Student: The target is a DJ-1/PfpI domain-containing protein from Thermus.

Target sequence: MEKALAVLLLPEFSELEAALALEAARRLGLPAYTVAKGRKGTLALAGSVWTPTYAFPAAPQPRALVIPGARRPRERARDPAYLAFLEEVWEGLEAVFVGFNAHLFLEEAGRLPEAVAAPSGLGLEARGHRVVASPWHREGRVYTTRGGLYLLEALGAWMGRPILLVD

Starting minibinder: MSDISGSPRLGELEKIMREAVKIVANPNPSKEEAKRLESLVKKIAKTFTDEEAKKVVPYLVENRGKYNERIVLSIIEVFEMVLMGIFDQ

Predicted starting complex, target first:
């Protein structure tokens, strides 16, 4: 079985970015799943509730991880369950994709690179990071982005196939 | 009492949203534009409650076929930045 693109659902996650990641996987021909702490469902940012494909620790090792932005992302990295999942899968990941403010989740977990693409105003420079001018940036396995549509661009670049939205 | 609230607010919101959407859709915003986006998102957050903002995203998704897809996605991005408090840290 081909390893999947996993979408990590932090509490109050971006529906837009989660949906874009799943659509990207479909267009790239990759299996995909969502994963979260509880199997009953994860509340998303705008009030929808998403039942994940897997709850920790049942998720298989993914090929790549997408982390949509969320409300209060640093606090999610302090939840032992989310941190344990991240630590468990990290070394097997080919790539990690960072949406909106999910930089703060990775930074708190000690996994955010020095050079990042990010929305300005997240305070990352004050914490020792360099925010580059591009809408997304690769540093090792980590693809940081300004979020939204640029998350989709980064996924396309990873697979060498632009993902084009049509009218 | 009037049941039409926010008509002047809606006009100002439309102007603020249009400017924010333009910046979000620009892959190479200037430093001034990026700082302006932060200001615009914070202003929208002060203007509308989370409950009011949450109603906009489903409406845009339901009606996305009426507009250019990139414009709809950009509007959703701005509202998600508001809802998550992206610049509140």
């Amino acid at each position: 079985m081909e390893k999947a693109l996993a979408v990590l659902l932090l509490p109050e996650f971006s529906e837009l970015e989660a949906a874009l990641a799943l659509e990207a996987a479909r267009r790239l021909g990759l299996p995909a799943y969502t994963v979260a702490k509880g199997r009953k469902g994860t509340l998303a940012l705008a009030g929808s509730v998403w039942t994940p494909t897997y709850a920790f620790p049942a998720a298989p090792q993914p090929r790549a991880l997408v982390i949509p932005g969320a409300r209060r992302p640093r606090e999610r990295a302090r939840d032992p369950a989310y941190l344990a999942f991240l630590e468990e899968v990290w070394e097997g990941l080919e790539a990690v994709f960072v949406g909106f403010n999910a930089h703060l989740f990775l930074e708190e977990a000690g996994r955010l690179p020095e050079a990042v693409a990010a929305p300005s105003g997240l305070g990352l420079e004050a914490r020792g990071h360099r925010v580059v001018a591009s809408p997304w940036h690769r540093e090792g396995r980590v693809y940081t982005t300004r979020g939204g549509l640029y998350l989709l661009e980064a996924l396309g670049a990873w697979m060498g196939r632009p993902i084009l939205l049509v009218d | 009492m009037s049941d039409i609230s926010g008509s002047p607010r809606l006009g100002e919101l439309e102007k603020i949203m249009r400017e924010a959407v333009k910046i979000v859709a620009n892959p190479n915003p200037s430093k001034e534009e990026a700082k302006r986006l932060e200001s615009l998102v914070k202003k929208i957050a002060k203007t509308f409650t989370d409950e009011e903002a949450k109603k906009v995203v489903p409406y845009l998704v339901e009606n996305r076929g009426k507009y250019n897809e990139r414009i709809v996605l950009s509007i959703i991005e701005v509202f998600e930045m508001v809802l998550m408090g992206i610049f509140d840290q």

Tutor: The structures and binding effects discussed here all come from computation, with no experimental measurement.

Student: What happens when the binder takes Glu77Asp, Ile86Leu and Phe87Lys?

Tutor: It comes out far behind in the prediction, so the starting design remains our template, the best so far. There, Glu77 in helix 4 lies against target Leu16, Phe100 and Gly148 and hydrogen-bonds to the Leu149 backbone. In the following loop, Ile86 meets target Phe100, Asn101 and Pro119, and Phe87 meets target Ser120 and Gly121. Aspartate's shorter reach or the missing ring could matter, but the variant cannot be placed reliably.

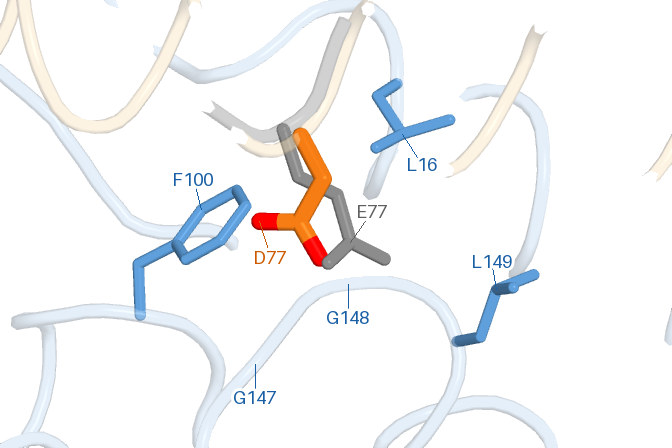
Glu77Asp near target Leu16, Phe100 and Leu149, with the old side chain gray, the new one orange and target residues blue. Only one of the repeated predictions is pictured each time, with dashes for its possible hydrogen bonds; a bond that most other predictions lack is treated as absent in the text.

Student: What about Val24Ala?

Tutor: That is a large predicted loss. Val24, in helix 1, only grazes target Tyr150, and alanine makes no lasting contact. Binder Asn26 also loses its backbone hydrogen bond to Tyr150, and contacts shift around helix 4. Valine may support the binder's own packing, holding these regions in position.

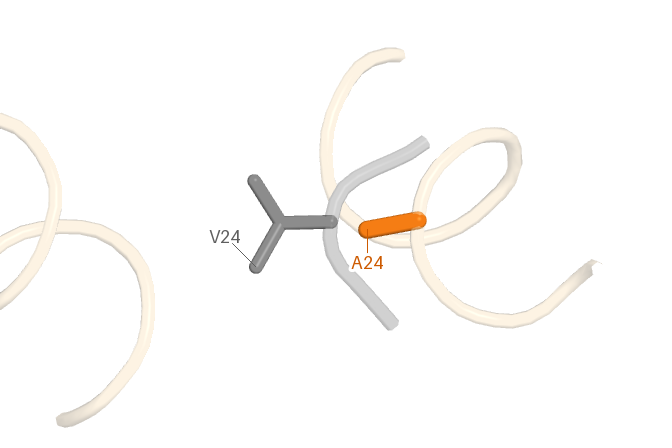
Val24Ala, with no target residue near enough to draw.

Student: And Glu77Lys, Met84Tyr and Phe87Tyr together?

Tutor: They are predicted to be very harmful, and no dependable binding arrangement emerges. Binder Met84 normally fits against target Leu45 and Phe100, where a rigid tyrosine may fit less well than flexible methionine. The charge reversal at 77 or the added hydroxyl at 87 could also contribute.

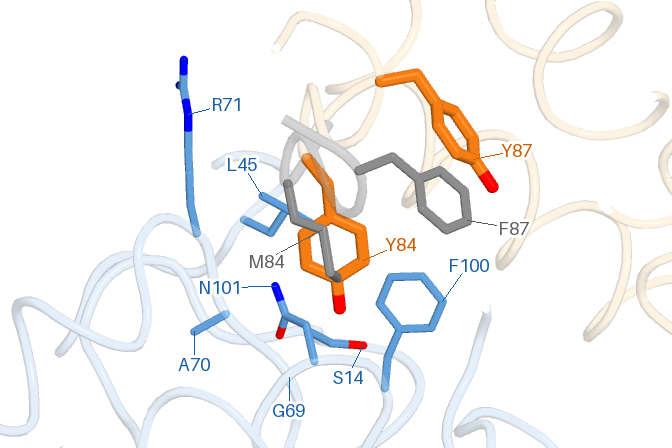
Met84Tyr and Phe87Tyr, with target Leu45, Arg71 and Phe100.

Student: How do Glu77Ala, Glu80Arg and Ile86Leu fare?

Tutor: The variant is predicted to bind much more weakly, with its placement uncertain. Binder Glu80 hydrogen-bonds to target Ser14 and the backbone of Glu15 and Leu16. Backbone NH groups at the start of a helix suit a carboxylate, and arginine cannot accept their hydrogen bonds. That is a plausible cause, though this step does not isolate it.

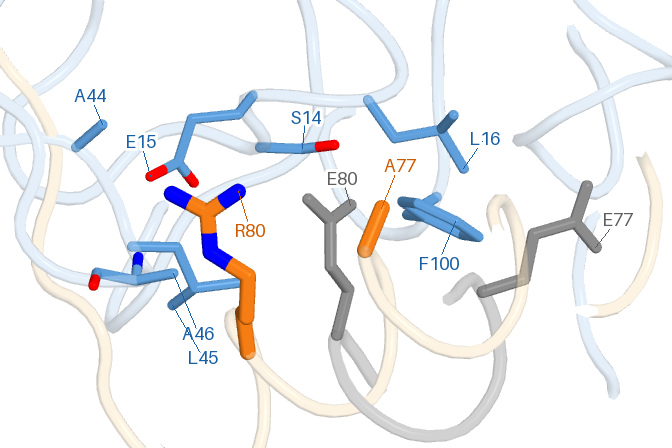
Glu80Arg and Glu77Ala, with target Ser14, Glu15, Leu16 and Phe100.

Student: What do Ser5Leu, Thr49Ser and Ile86Leu do?

Tutor: They are predicted to be neutral and are not kept. Binder loop positions 5 and 49 have no persistent target contact before or after. Leu86 retains isoleucine's partners, although binder Ile76 loses touch with target Leu16. This suggests Ile86Leu is not the main problem in the earlier combinations.

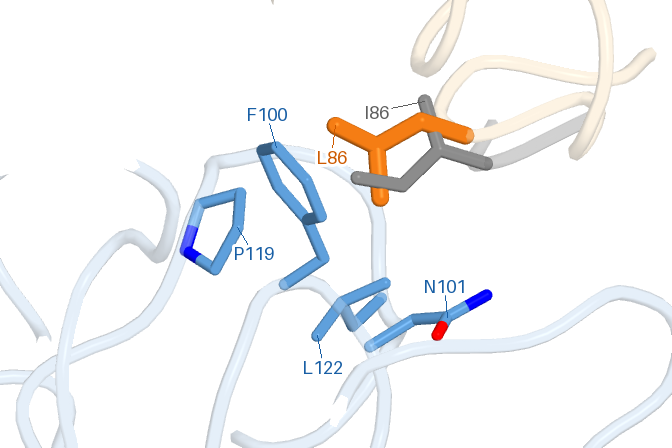
Ile86Leu beside target Phe100, Asn101 and Pro119.

Student: And Ala34Gly?

Tutor: It comes out about level in the prediction, leaving the template unchanged. Ala34, in helix 2, brushes target Ser120, while glycine forms a backbone hydrogen bond to it. Binder Leu83 gains one to target Arg71 too. Glycine's tendency to loosen helices may offset these bonds.

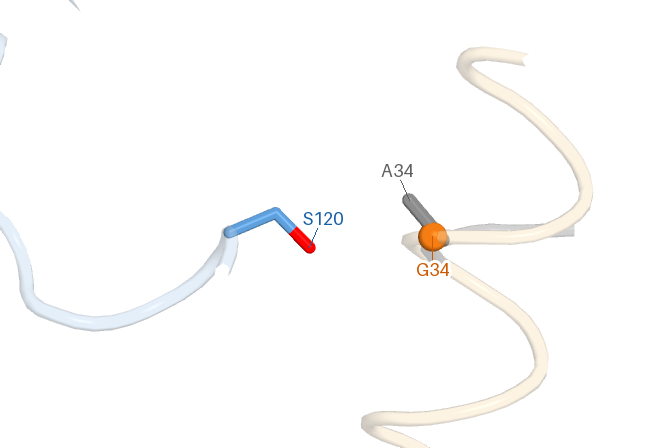
Ala34Gly beside target Ser120.

Student: What comes of Asp3Glu, Ala25Gln and Val61Arg?

Tutor: A predicted gain, and this becomes the template. Val61 in helix 3 has no regular target partner, whereas the long, positive arginine forms a salt bridge with target Glu15. Binder position 25 goes from skimming target Tyr150 to a backbone hydrogen bond with it. Its neighbors Val24 and Asn26 add backbone hydrogen bonds to target Tyr150 and Arg146, respectively. Position 3 stays out of steady contact. The salt bridge and hydrogen bonds may both help, but the credit cannot be divided.

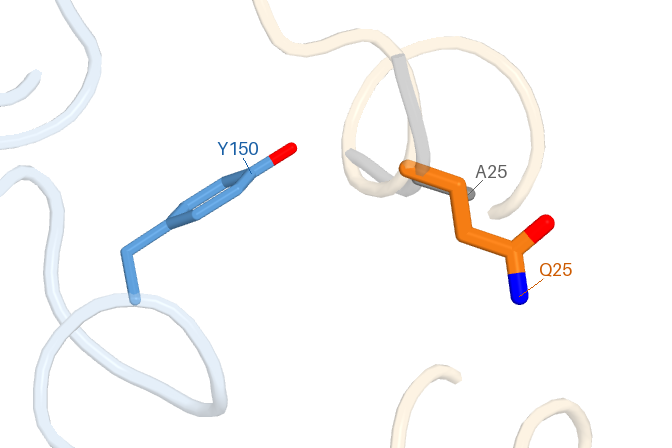
Ala25Gln beside target Tyr150.

Student: How does Asp50Lys compare?

Tutor: It is predicted to be strongly deleterious. Asp50, in helix 3, forms a salt bridge with target Arg71, and the lysine variant has no trustworthy docking position. The likely reason is that two positive charges now face each other.

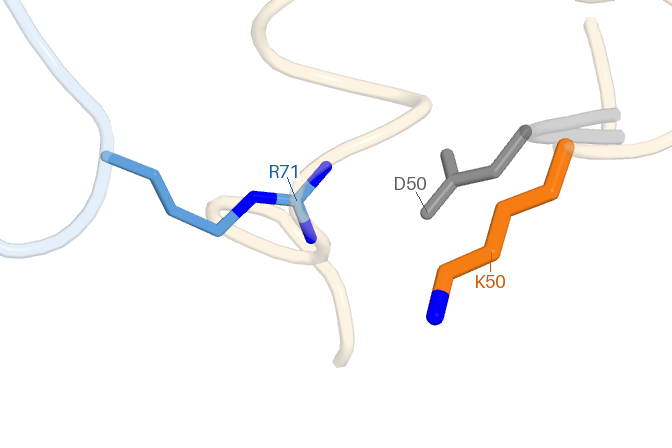
Asp50Lys beside target Arg71.

Student: What about Glu38Ser, Met84Leu and Phe87Asn?

Tutor: This step falls far behind in the prediction. In the template, binder Glu38 hydrogen-bonds to target Ser120, which binder Phe87 also touches. Smaller replacements might leave that loop unsupported, while branched leucine might fit poorly in methionine's place by target Leu45 and Phe100. The modelled complex is too uncertain to tell.

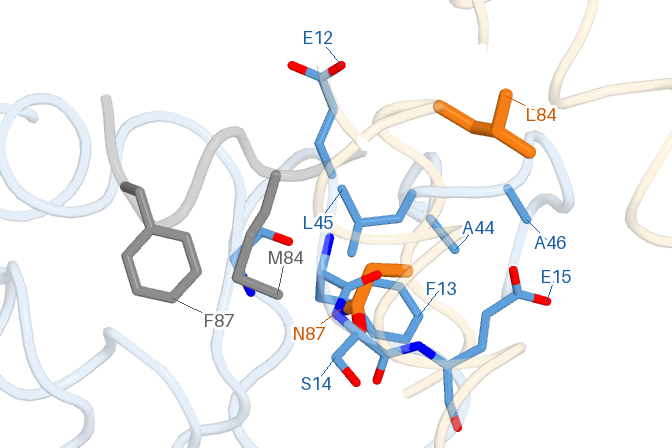
Met84Leu and Phe87Asn, with target Ser14, Leu45 and Ala46.

Student: And Leu83Met alone?

Tutor: Much weaker binding is predicted. Leu83, in helix 4, rests against target Leu45 and Ala46. Methionine keeps Leu45 and adds a backbone hydrogen bond to target Arg71, but gives up Ala46. Binder Lys54 now sits near the similarly charged Arg71, and binder residues 24 to 26 lose their recently gained hydrogen bonds. Leucine's shape may set how the whole binder sits.

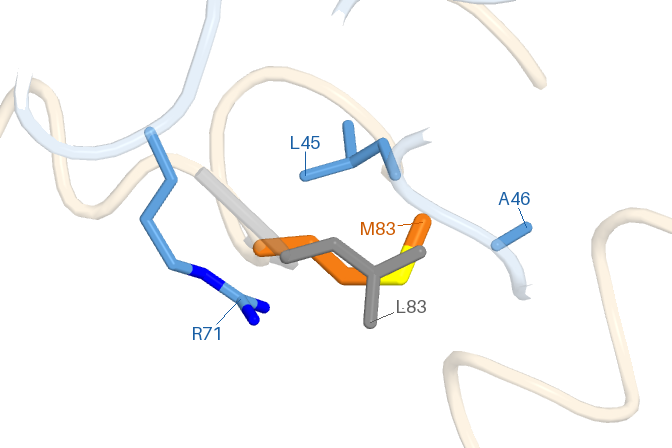
Leu83Met with target Leu45, Ala46 and Arg71.

Student: What follows from Glu38Gln, Lys54Tyr and Glu77Leu?

Tutor: A large predicted loss, without a well-defined complex. In the template, Glu38 bonds to target Ser120, Lys54 leans on target Ala46, and Glu77 lies against target Leu16 and Phe100. Leucine might seem suited to those hydrophobic neighbors, but its effect cannot be separated from the bulky ring at 54 or the lost charge at 38.

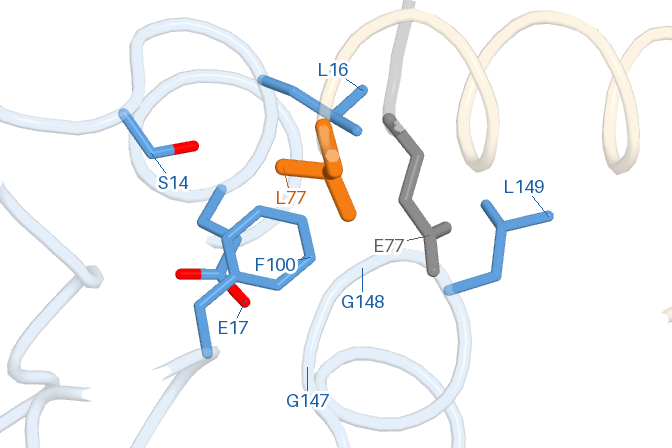
Glu77Leu with target Leu16, Phe100 and Leu149.

Student: How about Glu69Asp, Leu73Arg and Phe87Glu?

Tutor: Together they are predicted to be highly harmful. Binder Glu69 has no stable target contact, Leu73 lightly touches target Leu16, Leu149 and Leu165, and Phe87 rests on target Ser120. Putting a charge among those leucines, or in place of the ring, may be costly, though the new contacts cannot be read reliably.

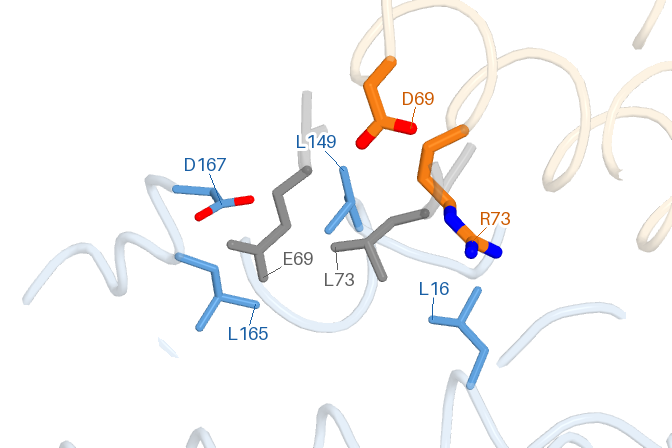
Leu73Arg and Glu69Asp, with target Leu16, Leu149, Leu165 and Asp167.

Student: And Glu38Gln, Leu73Val and Gln89Ser?

Tutor: The prediction puts them far behind, with no convincing placement. Valine may fall short of the target leucines, and serine may lose the contact binder Gln89 makes with target Leu104. Glutamine at 38 could alter the bond to target Ser120, but it is never tried alone.

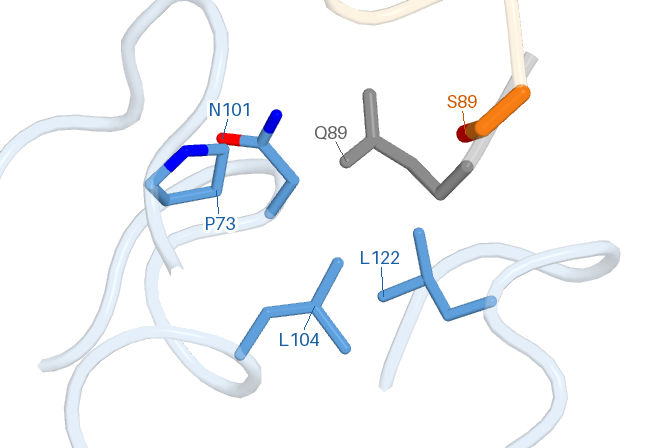
Gln89Ser with target Asn101, Leu104 and Leu122.

Student: What does Pro58Thr do?

Tutor: It is predicted to be beneficial and joins the template. Both residues only brush target Ala46, so direct contact does not explain the gain. Replacing proline restores a backbone NH and may let helix 3 settle differently. Binder Glu80 also ceases to lie close to target Glu15, which may ease repulsion.

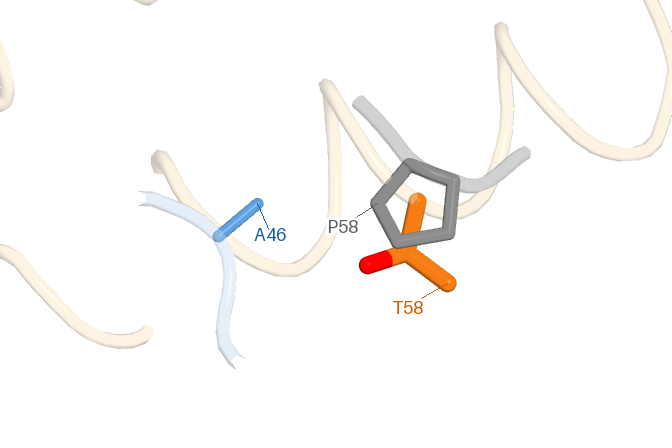
Pro58Thr beside target Ala46.

Student: How do Pro29Lys, Glu77Asn and Phe87Val compare?

Tutor: This variant is predicted to bind more weakly. Lys29 loses proline's contact with target Arg146, and Val87 loses the ring's contact with target Ser120. Asn77 touches target Leu16 and Phe100, whereas this template's glutamate touches only Phe100. Meanwhile, binder Asn26 and Pro27 lose their hold on target Tyr150 and Arg146, suggesting that Pro29 helps shape their loop.

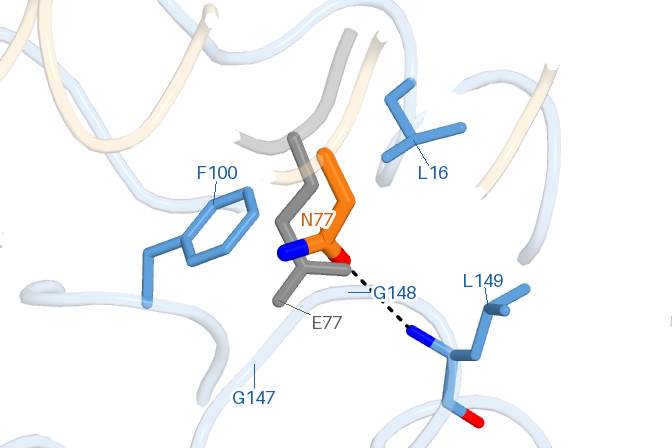
Glu77Asn with target Leu16, Phe100 and Leu149.

Student: What about Leu83Val?

Tutor: The predicted loss is large, and the binder's position becomes unclear. Valine may be too short to span target Leu45 and Ala46, and it suits helices less well. Taken with methionine, this suggests that hydrophobicity alone is insufficient here.

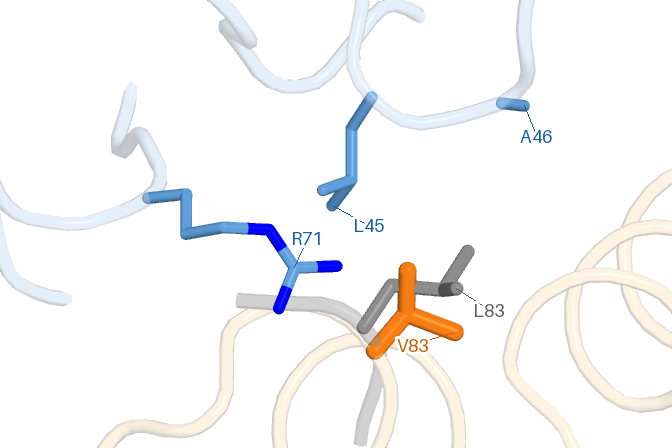
Leu83Val with target Leu45, Ala46 and Arg71.

Student: And Asn26Gln, Ala34Gln and Met84Glu?

Tutor: They are predicted to be severely deleterious, leaving no reliable complex to inspect. Glutamate would bring a charge to methionine's hydrophobic site by target Leu45 and Phe100. The other substitutions could disturb binder Asn26's backbone bond to target Tyr150 or crowd target Ser120, so the cause stays open.

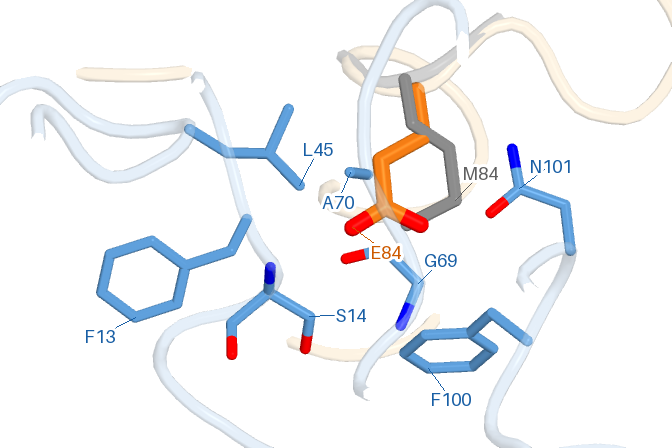
Met84Glu with target Leu45, Gly69 and Phe100.

Student: What happens with Leu73Tyr?

Tutor: It is predicted to be harmless, with no clear gain, so the template stays. Leucine only skims target Leu16 and Leu149, while tyrosine sits against both and reaches Leu20 and Leu165. Binder Glu69 also meets Leu165. The contacts do not explain why this broader packing brings no advantage.

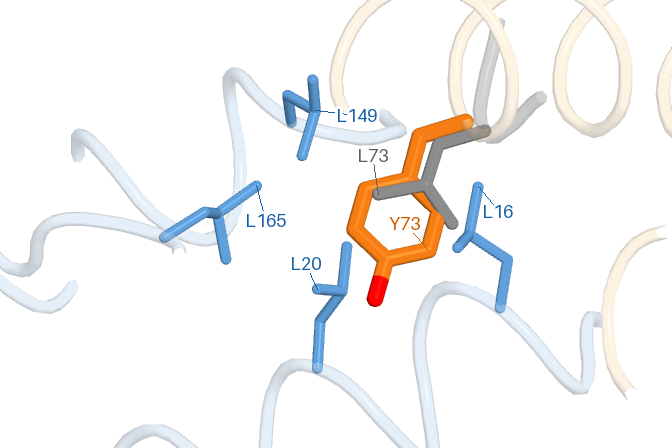
Leu73Tyr with target Leu16, Leu20, Leu149 and Leu165.

Student: Which design is best overall?

Tutor: The one carrying Asp3Glu, Ala25Gln, Pro58Thr and Val61Arg. It comes out far ahead of the start in the prediction, with a confidently modelled interface.

Its sequence is: MSEISGSPRLGELEKIMREAVKIVQNPNPSKEEAKRLESLVKKIAKTFTDEEAKKVVTYLRENRGKYNERIVLSIIEVFEMVLMGIFDQ

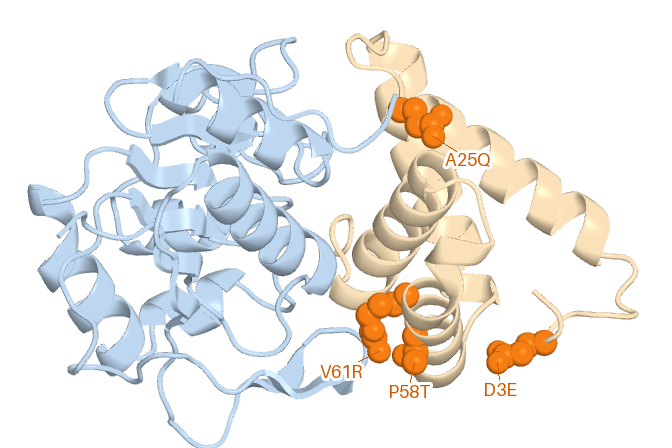
The final complex, with the target pale blue, the binder pale orange and side chains that differ from the start as orange spheres.

Student: So what does this target want from a binder?

Tutor: The predictions favor an interface centered on helix 4. Binder Glu80 supplies an acceptor for target Ser14 and the neighboring backbone. Leucine at 83 covers target Leu45 and Ala46, while hydrophobic Met81, Met84 and Ile86 gather around target Phe100. On helix 3, they favor complementary charges: Asp50 for target Arg71 and probably Arg61 for target Glu15, with threonine preferred over proline at 58. Binder residues 25 to 29 hold target Tyr150 and Arg146 through backbone bonds and proline packing, apparently supported by Val24.

Leucine at 86, tyrosine at 73 and glycine at 34 appear tolerated. The predictions argue against reversing the charge at 50, shrinking Val24, or exchanging Leu83 for methionine or valine. They also favor keeping Glu38, Glu77, Glu80, Met84 and Phe87, although that evidence comes only from combined substitutions.